User: The target is the copper chaperone CopZ from Globicatella: MKKEFAIEGMGCQHCVHSIEKALTELAGVHHVDVSLEKNNAVIEYDESLLTEKDLQATVDEAGYDLIV
The starting antibody Fv, with heavy (HC) and light (LC) chains each numbered sequentially, is: VH: QVQLVQSGAEVAKPGTSVKLSCKASGYDFTSNRIQWVKQRPGQGLEWIGTIYKNSGRTGYAQKFQGKATLTADKSSKTVYMHLSSLASEDSAVYYCARKDLTGGQSKVYWGQGTSVTVSS VL: DIVMTQSHLSMSTSLGDPVSITCKASQDVSNALAWYQQKPGQSPRRLIYSASIRNIGVPDRFTGSGAGTDFTFTISSVQAEDLAVYYCQQYFPPSYTFGGGTKLEIK

Computed backbone of the complex, before any changes:
């Protein structure tokens, strides 16, 4: 599954890298594209392994808010 | 409806401590982070710190390092703030706040506030 | 800690007039900026987040603009119920600091 999510709280390239790293390390995530300019993430993931709440919890632990 | 319910008003003597609580009612909020905010009578809002409920990780404003300690009880949906070495400047209303990030929206819920009065 | 500065402690305006409140951050916070309204005796209410996005149920007369370090909150036509103190808050991790507040008074 490939889906776009708004992200609240991103302010810089370090934010982008932190979010991408956290999501990419999550089992079942195939591709992550976080955009500072667009304030979003496009995430490709296996919806049989992961829910949107799982993605949100991962981004939350990095310090940012993934809006589902 | 989701609400944050805070513990009742406190009256305390200088040099003592108090422990305040903040509990979610209803379903769990999606955001794991809980903010604590101080407001003295007639004064502005001051951010005290944030706790990550699941991990217990915390961050504090420099002014509140050593004054406030945030903890979480993972099993009860409750977070706590301990205020040490109370002085008159600690007399204030203390709020907790948390985000709900579901339904394609970002919402913030605030507790009702807990009044702390430090008097001799 | 990121210091948030609101240049006016209070502002006085007439019903129906526009008002703008400014907020300056000590460092770049991108769009991680919220505007809160607090009426006497109430908990704060967030009106704007991400610098310019209104929360659901917030009237169109409330707008926010800016990015980076300079932010503006505008009420296009002030109404009697807008009597409040208005705070900016940055939420660029790991800190979440508030401005000092601007009290809106209605003549």
């Amino acid at each position: 599954m490939k889906k776009e999510f708004a992200i609240e709280g991103m302010g810089c390239q370090h934010c982008v890298h932190s979010i991408e790293k956290a999501l990419t390390e999550l089992a079942g995530v195939h591709h992550v594209d976080v955009s500072l300019e667009k304030n979003n993430a496009v995430i490709e993931y296996d919806e049989s392994l992961l829910t949107e709440k799982d993605l949100q919890a991962t981004v939350d632990e990095a310090g940012y808010d993934l809006i589902v | 409806q989701v609400q944050l319910v805070q513990s009742g008003a406190e009256v305390a003597k200088p040099g003592t401590s108090v422990k305040l609580s903040c509990k979610a009612s209803g379903y769990d909020f999606t955001s794991n982070r809980i903010q604590w905010v101080k407001q003295r009578p007639g004064q502005g809002l001051e951010w005290i710190g944030t706790i990550y409920k699941n991990s217990g990780r915390t961050g504090y404003a420099q002014k509140f390092q050593g004054k406030a300690t945030l903890t979480a009880d993972k099993s009860s949906k409750t977070v706590y703030m301990h205020l040490s070495s109370l002085a008159s400047e600690d007399s204030a209303v203390y709020y907790c706040a948390r985000k709900d990030l579901t339904g394609g929206q970002s919402k913030v819920y605030w507790g009702q506030g807990t009044s702390v009065t430090v008097s001799s | 800690d990121i210091v948030m500065t609101q240049s006016h402690l209070s502002m006085s305006t007439s019903l129906g007039d526009p008002v703008s409140i400014t907020c300056k951050a000590s460092q770049d916070v991108s769009n991680a900026l919220a505007w809160y309204q607090q009426k006497p005796g109430q908990s704060p209410r967030r009106l704007i987040y991400s610098a310019s996005i209104r929360n659901i149920g917030v009237p169109d007369r409330f707008t926010g603009s800016g990015a980076g370090t300079d932010f503006t909150f505008t009420i296009s036509s002030v109404q009697a119920e807008d009597l409040a103190v208005y705070y900016c808050q940055q939420y660029f991790p790991p800190s979440y600091t508030f401005g000092g507040g601007t009290k809106l008074e209605i003549k």

Expert: All structures and effects described here are computed predictions, not measurements, and may not reflect real binding.

User: LC Pro94 has no steady target contact. How does LC P94E affect the favourability of binding?

Expert: It is predicted to go up, so this candidate becomes the working design. LC Glu94 makes no steady contact either, though HC Ser106 now rests against target Ile67. Any benefit is probably indirect.

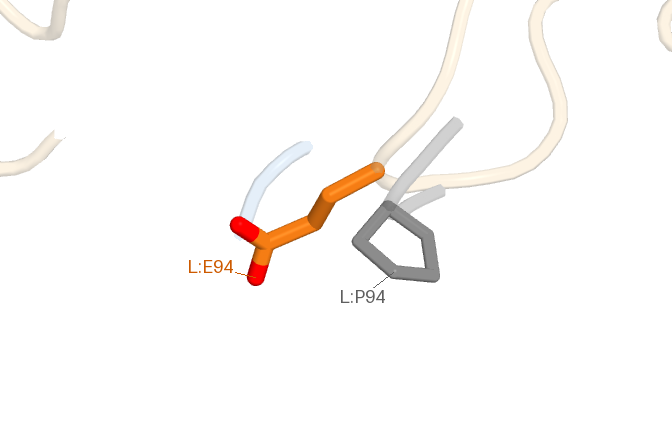
LC P94E, with the old side chain gray and the new orange; target residues, blue in other close-ups, are too distant to appear. The close-ups each come from a single predicted structure, whose polar contacts are dashed; the text goes by what most predictions agree on, which may be fewer bonds.

User: HC Leu101 touches target Gln56, Asp65, Ile67 and Val68, while HC Gly104 grazes the last two. What consequence does HC L101I+G104L have?

Expert: Predicted binding weakens. HC Ile101 loses the packing against target Ile67 and a backbone hydrogen bond to Val68, which HC Leu104 only brushes. Replacing the flexible glycine may distort the loop.

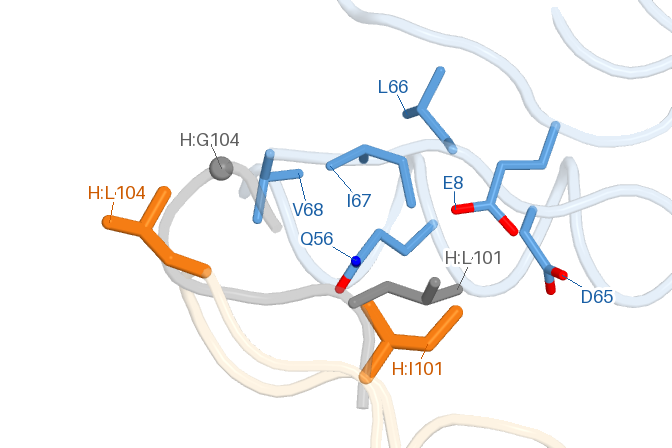
HC L101I+G104L beside target Gln56, Asp65, Ile67 and Val68.

User: HC Thr102 and Gly104 both skim target Val68. What's the outcome of HC T102E+G104K?

Expert: A predicted reduction. HC Glu102 forms a salt bridge with target Lys53, but HC Leu101 loses its backbone bond to target Val68, and HC Lys99 its bridge to target Glu8. Loop fit seems to outweigh the new charge pair.

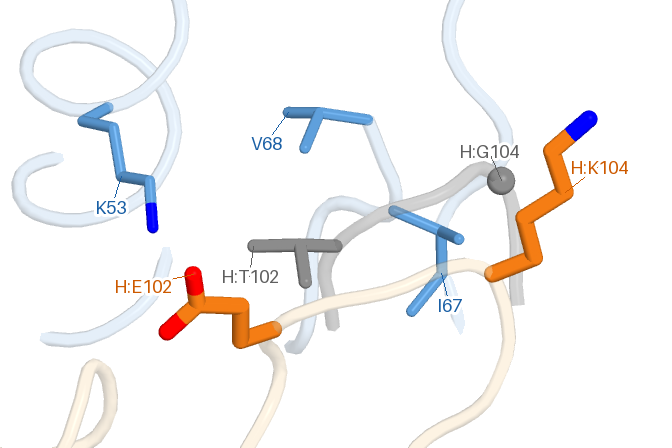
HC T102E+G104K with target Lys53, Ile67 and Val68.

User: HC Leu101 lies against target Gln56, Asp65 and Ile67, LC Val29 has no steady contact, and LC Phe92 meets target Cys15. Would HC L101N + LC V29I+F92I be a stronger or weaker candidate?

Expert: Stronger, the predictions suggest, and it becomes the working design. HC Asn101 adds hydrogen bonds with target Gln56 and Asp65, LC Ile29 grazes target Met10 and Gly11, and LC Ile92 sits against that glycine. No single change can be credited.

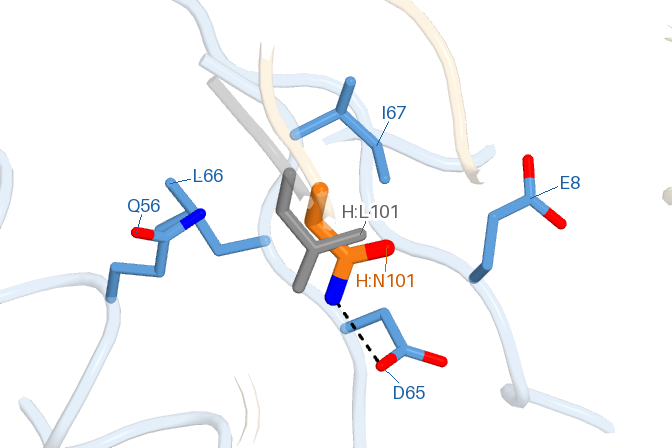
HC L101N with target Gln56, Asp65 and Ile67.

User: HC Arg33 bridges target Asp60 and Asp65 and bonds to nearby backbone. LC Ile29 grazes target Met10 and Gly11, and LC Ile53 target Glu8. Does HC R33H + LC I29S+I53R sacrifice binding strength?

Expert: Yes, predicted strength falls sharply, and the binder docks differently. HC His33 hydrogen-bonds to target Asp65 but forms no salt bridges, LC Ser29 loses contact, and LC Arg53 pairs with target Glu25. Shorter, mostly neutral histidine probably suits the acidic patch poorly, though its effect is not isolated.

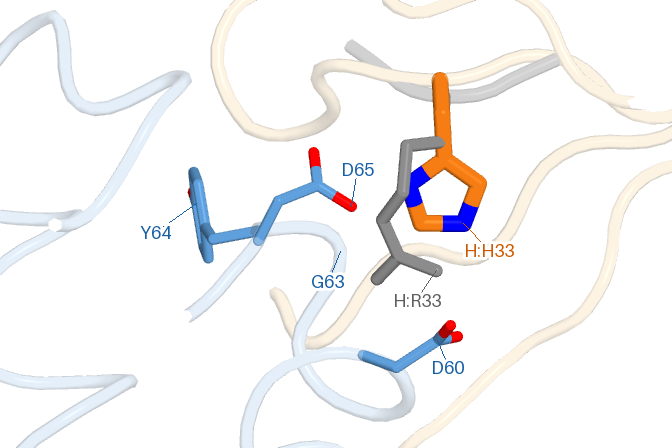
HC R33H with target Asp60, Gly63, Tyr64 and Asp65, the old binder overlaid on the new pose.

User: How does LC I53K alone, replacing that light touch on target Glu8, affect favourability?

Expert: It is expected to go down, although LC Lys53 forms a salt bridge with target Glu8. The contacts do not explain the loss.

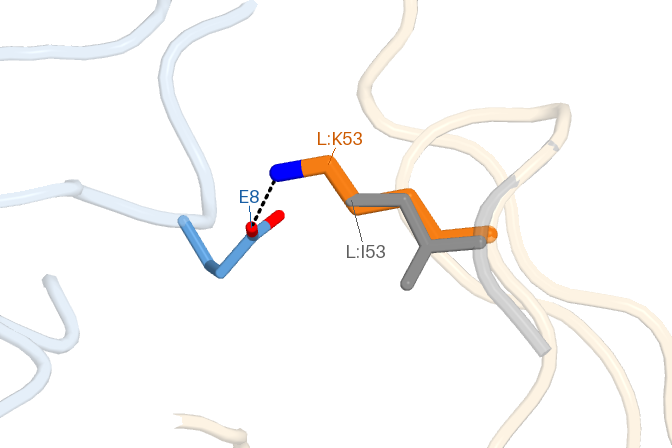
LC I53K beside target Glu8.

User: HC Ser106 brushes target Ile67, and LC Ser50 hydrogen-bonds to target Asn39. What follows from HC S106V + LC S50P?

Expert: Modelled binding becomes much weaker. HC Val106 presses against target Asp65 and Ile67, HC Asn101 loses its bonds to target Gln56 and Asp65, and LC Pro50 has no steady contact. Valine may crowd the site, or proline may strain its loop.

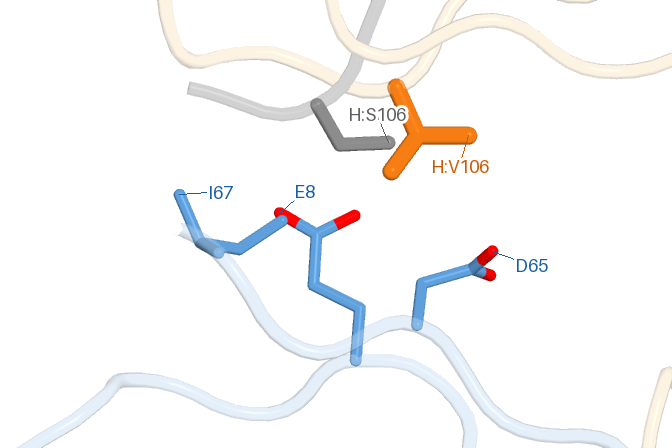
HC S106V with target Glu8, Asp65 and Ile67.

User: LC Pro93 rests on target Gly63 and Tyr64, while HC Ser106 and LC Ile53 skim target Ile67 and Glu8 respectively. What's the outcome of HC S106V + LC I53K+P93N?

Expert: A large predicted reduction, with a different pose. HC Val106 meets target Ala62, LC Asn93 meets target Lys53, and LC Lys53 has no steady partner. Losing proline's rigidity may contribute, though the lysine is already unfavourable alone.

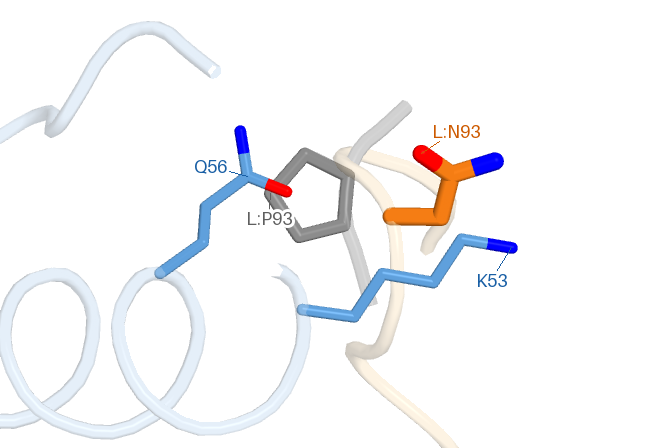
LC P93N with target Lys53 and Gln56, the old binder overlaid on the new pose.

User: HC Tyr52 covers target Glu61 and Gly63. LC Tyr91 lies on target Gly9 and hydrogen-bonds to Glu8, which LC Ile53 grazes. Would HC Y52Q + LC I53V+Y91F be stronger or weaker?

Expert: Much weaker, by prediction. HC Gln52 bonds to the backbone of target Asp60 and Glu61, but LC Val53 and Phe91 both lose target Glu8. The missing LC Tyr91 hydroxyl is one plausible cause.

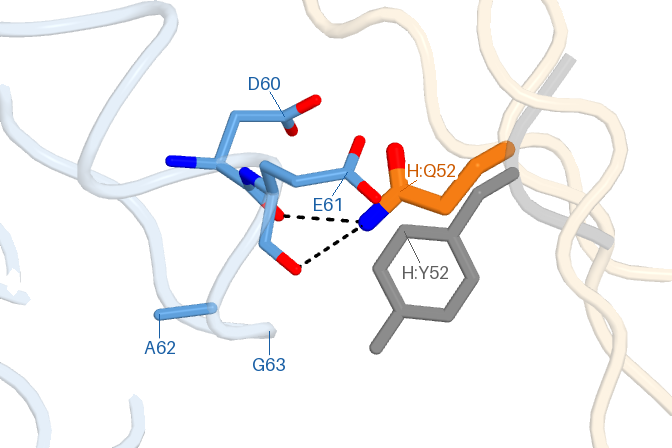
HC Y52Q with target Asp60, Glu61 and Gly63.

User: HC Lys99 forms a salt bridge with target Asp65. Does HC K99R sacrifice strength?

Expert: No, predicted strength is preserved. Arginine makes the same bridge, apparently adding nothing, and the working design keeps lysine.

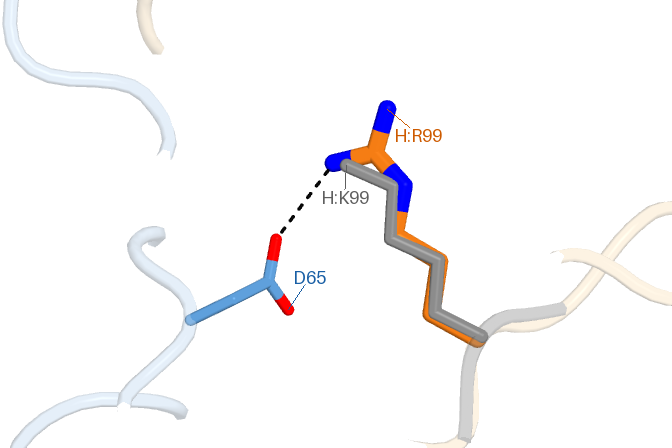
HC K99R beside target Asp65.

User: LC Tyr91 engages target Glu8 and Gly9. How does LC Y91W affect favourability?

Expert: It goes down in the predictions. LC Trp91 only skims target Gly9 and loses Glu8. The bulkier ring probably cannot reproduce tyrosine's fit and hydrogen bond.

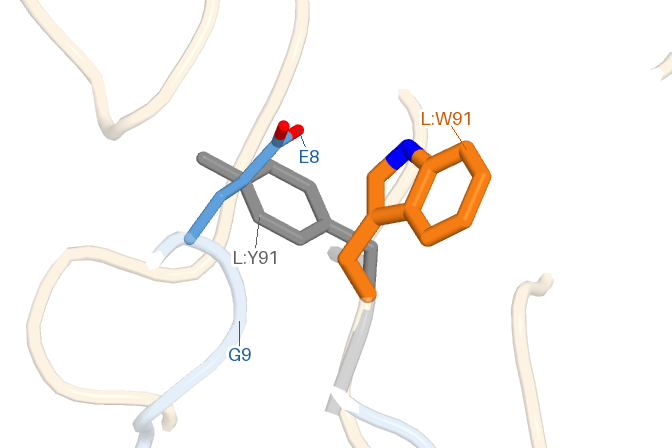
LC Y91W with target Glu8 and Gly9.

User: HC Asn101 hydrogen-bonds with target Gln56, Asp65 and Val68. What consequence does HC N101I have?

Expert: Essentially none is predicted, so asparagine stays. HC Ile101 lies against target Gln56, Asp65 and Ile67, and this packing may offset the lost hydrogen bonds.

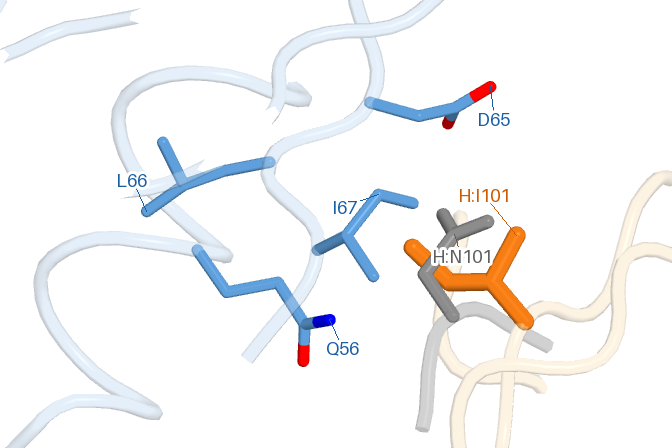
HC N101I with target Gln56, Asp65 and Ile67.

User: HC Tyr52 covers target Glu61, HC Arg57 forms a salt bridge with it, and HC Gln105 grazes target Ile67. What's the outcome of HC Y52N+R57K+Q105T?

Expert: A reduction in modelled binding. HC Asn52 hydrogen-bonds to target Glu61, but HC Lys57 hardly reaches it, and HC Thr105 still just grazes target Ile67. Losing arginine's reach or the aromatic packing could be responsible.

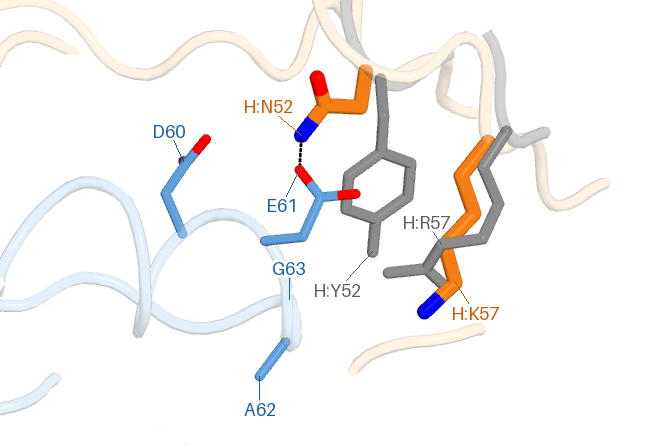
HC Y52N+R57K with target Asp60, Glu61 and Gly63.

User: HC Lys99 and Asn101 both engage target Asp65. Would HC K99N+N101L be stronger or weaker?

Expert: Neither; it is predicted to be equivalent and is not kept. HC Asn99 hydrogen-bonds to target Asp65, and HC Leu101 covers target Gln56, Asp65 and Ile67. A charge at HC position 99 seems dispensable here.

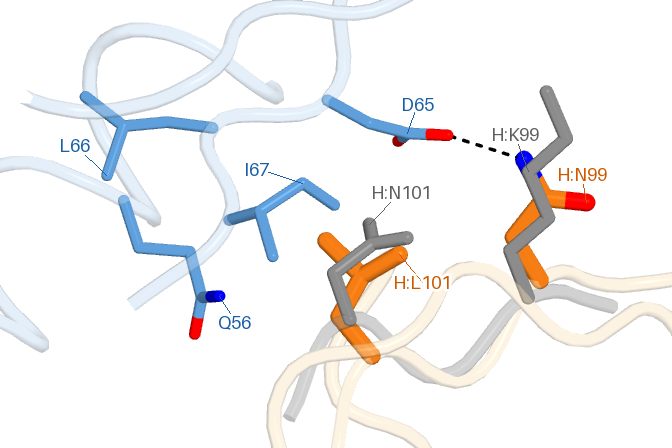
HC K99N+N101L with target Gln56, Asp65 and Ile67.

User: HC Thr30 rests on target Gln56, and HC Ser106 brushes target Ile67. Does HC T30S+S106K sacrifice strength?

Expert: Yes, a large loss is predicted. In an altered pose, HC Ser30 bonds with target Tyr64 and HC Lys106 meets target Glu61. The long lysine may not fit the original arrangement.

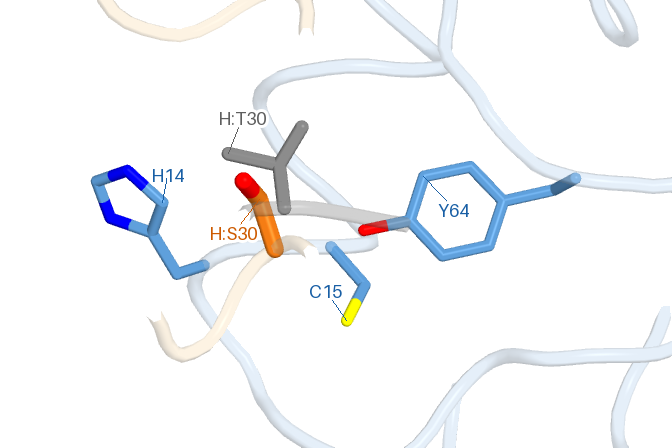
HC T30S with target His14, Cys15 and Tyr64, the old binder overlaid on the new pose.

User: HC Gly104 shares a backbone hydrogen bond with target Val68, and LC Tyr91 bonds to target Glu8. How does HC G104L + LC Y91F affect favourability?

Expert: Computed favourability drops steeply. HC Leu104 merely skims target Ile67, and its loop loses the backbone bonds to target Val68. LC Phe91 keeps only target Gly9. Both glycine's flexibility and tyrosine's hydroxyl may matter.

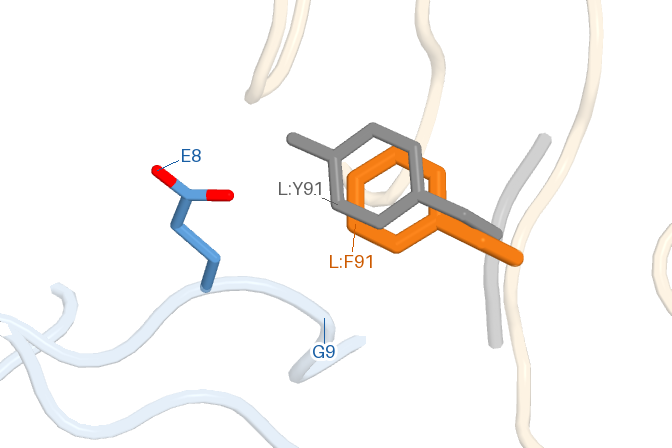
LC Y91F with target Glu8 and Gly9.

User: LC Ser50 bonds to target Asn39, while LC Glu94 has no steady contact. What consequence does LC S50G+E94D have?

Expert: Predicted binding becomes stronger, making this the working design. LC Gly50 gives up that bond and grazes target Glu8, LC Asp94 stays out of contact, and HC Lys99 gains packing against target Asp65. These contacts do not clearly explain the gain.

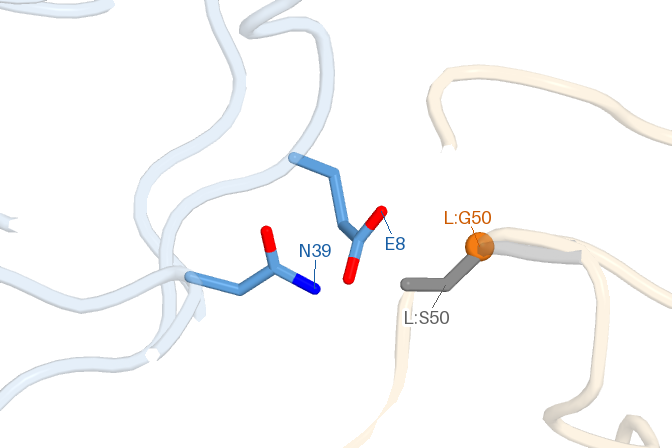
LC S50G with target Glu8 and Asn39.

User: HC Thr30 touches target Gln56, and LC Tyr49, in the framework, lies against target Glu8. What's the outcome of HC T30V + LC Y49D?

Expert: A large predicted reduction. HC Val30 still touches target Gln56, but LC Asp49 puts a negative charge beside target Glu8. Repulsion is a likely contributor.

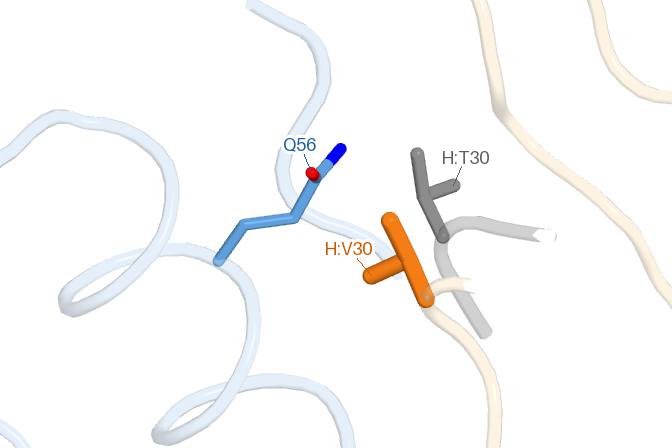
HC T30V beside target Gln56.

User: Which design is best overall?

Expert: The working design with HC L101N + LC V29I+S50G+F92I+P94D is predicted to bind far better than the start, with a confidently modelled interface.
Its sequence is: VH: QVQLVQSGAEVAKPGTSVKLSCKASGYDFTSNRIQWVKQRPGQGLEWIGTIYKNSGRTGYAQKFQGKATLTADKSSKTVYMHLSSLASEDSAVYYCARKDNTGGQSKVYWGQGTSVTVSS VL: DIVMTQSHLSMSTSLGDPVSITCKASQDISNALAWYQQKPGQSPRRLIYGASIRNIGVPDRFTGSGAGTDFTFTISSVQAEDLAVYYCQQYIPDSYTFGGGTKLEIK

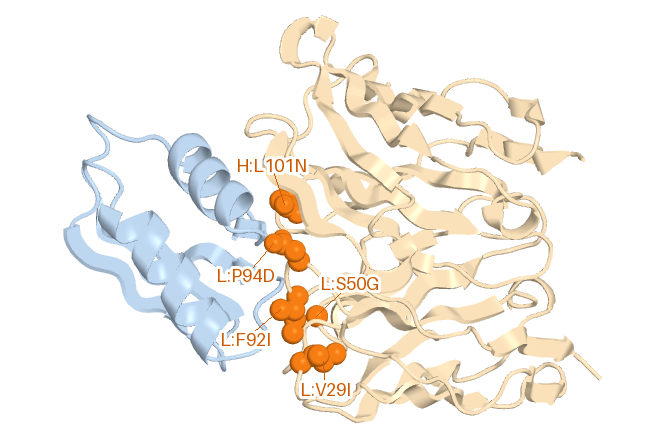
The final complex, with the target pale blue, the binder pale orange and side chains that differ from the start as orange spheres.

User: What does this target want from a binder?

Expert: The predictions favour long, positive side chains at its acidic patch: HC Arg33 for target Asp60 and Asp65, and HC Arg57 for target Glu61. Nearby, the rings of HC Tyr52 and LC Pro93 cover target Gly63. Target Glu8 suits tyrosines, with LC Tyr49 packing and LC Tyr91 also donating a hydrogen bond. Target Val68 pairs with the backbone of HC residues 101, 103 and 104, and small residues at HC 104 and 106 appear to suit that loop.

There is more freedom at HC 99, where lysine, arginine or asparagine can engage target Asp65, and at HC 101, which accepts asparagine, isoleucine or leucine.

The predictions disfavour bulk at HC 104 or 106, an acid at LC 49, lysine at LC 53, and replacing either interface arginine or LC Tyr91, though most of these lessons rest on combined changes. They also favour preserving the existing fit over adding salt bridges at its edges.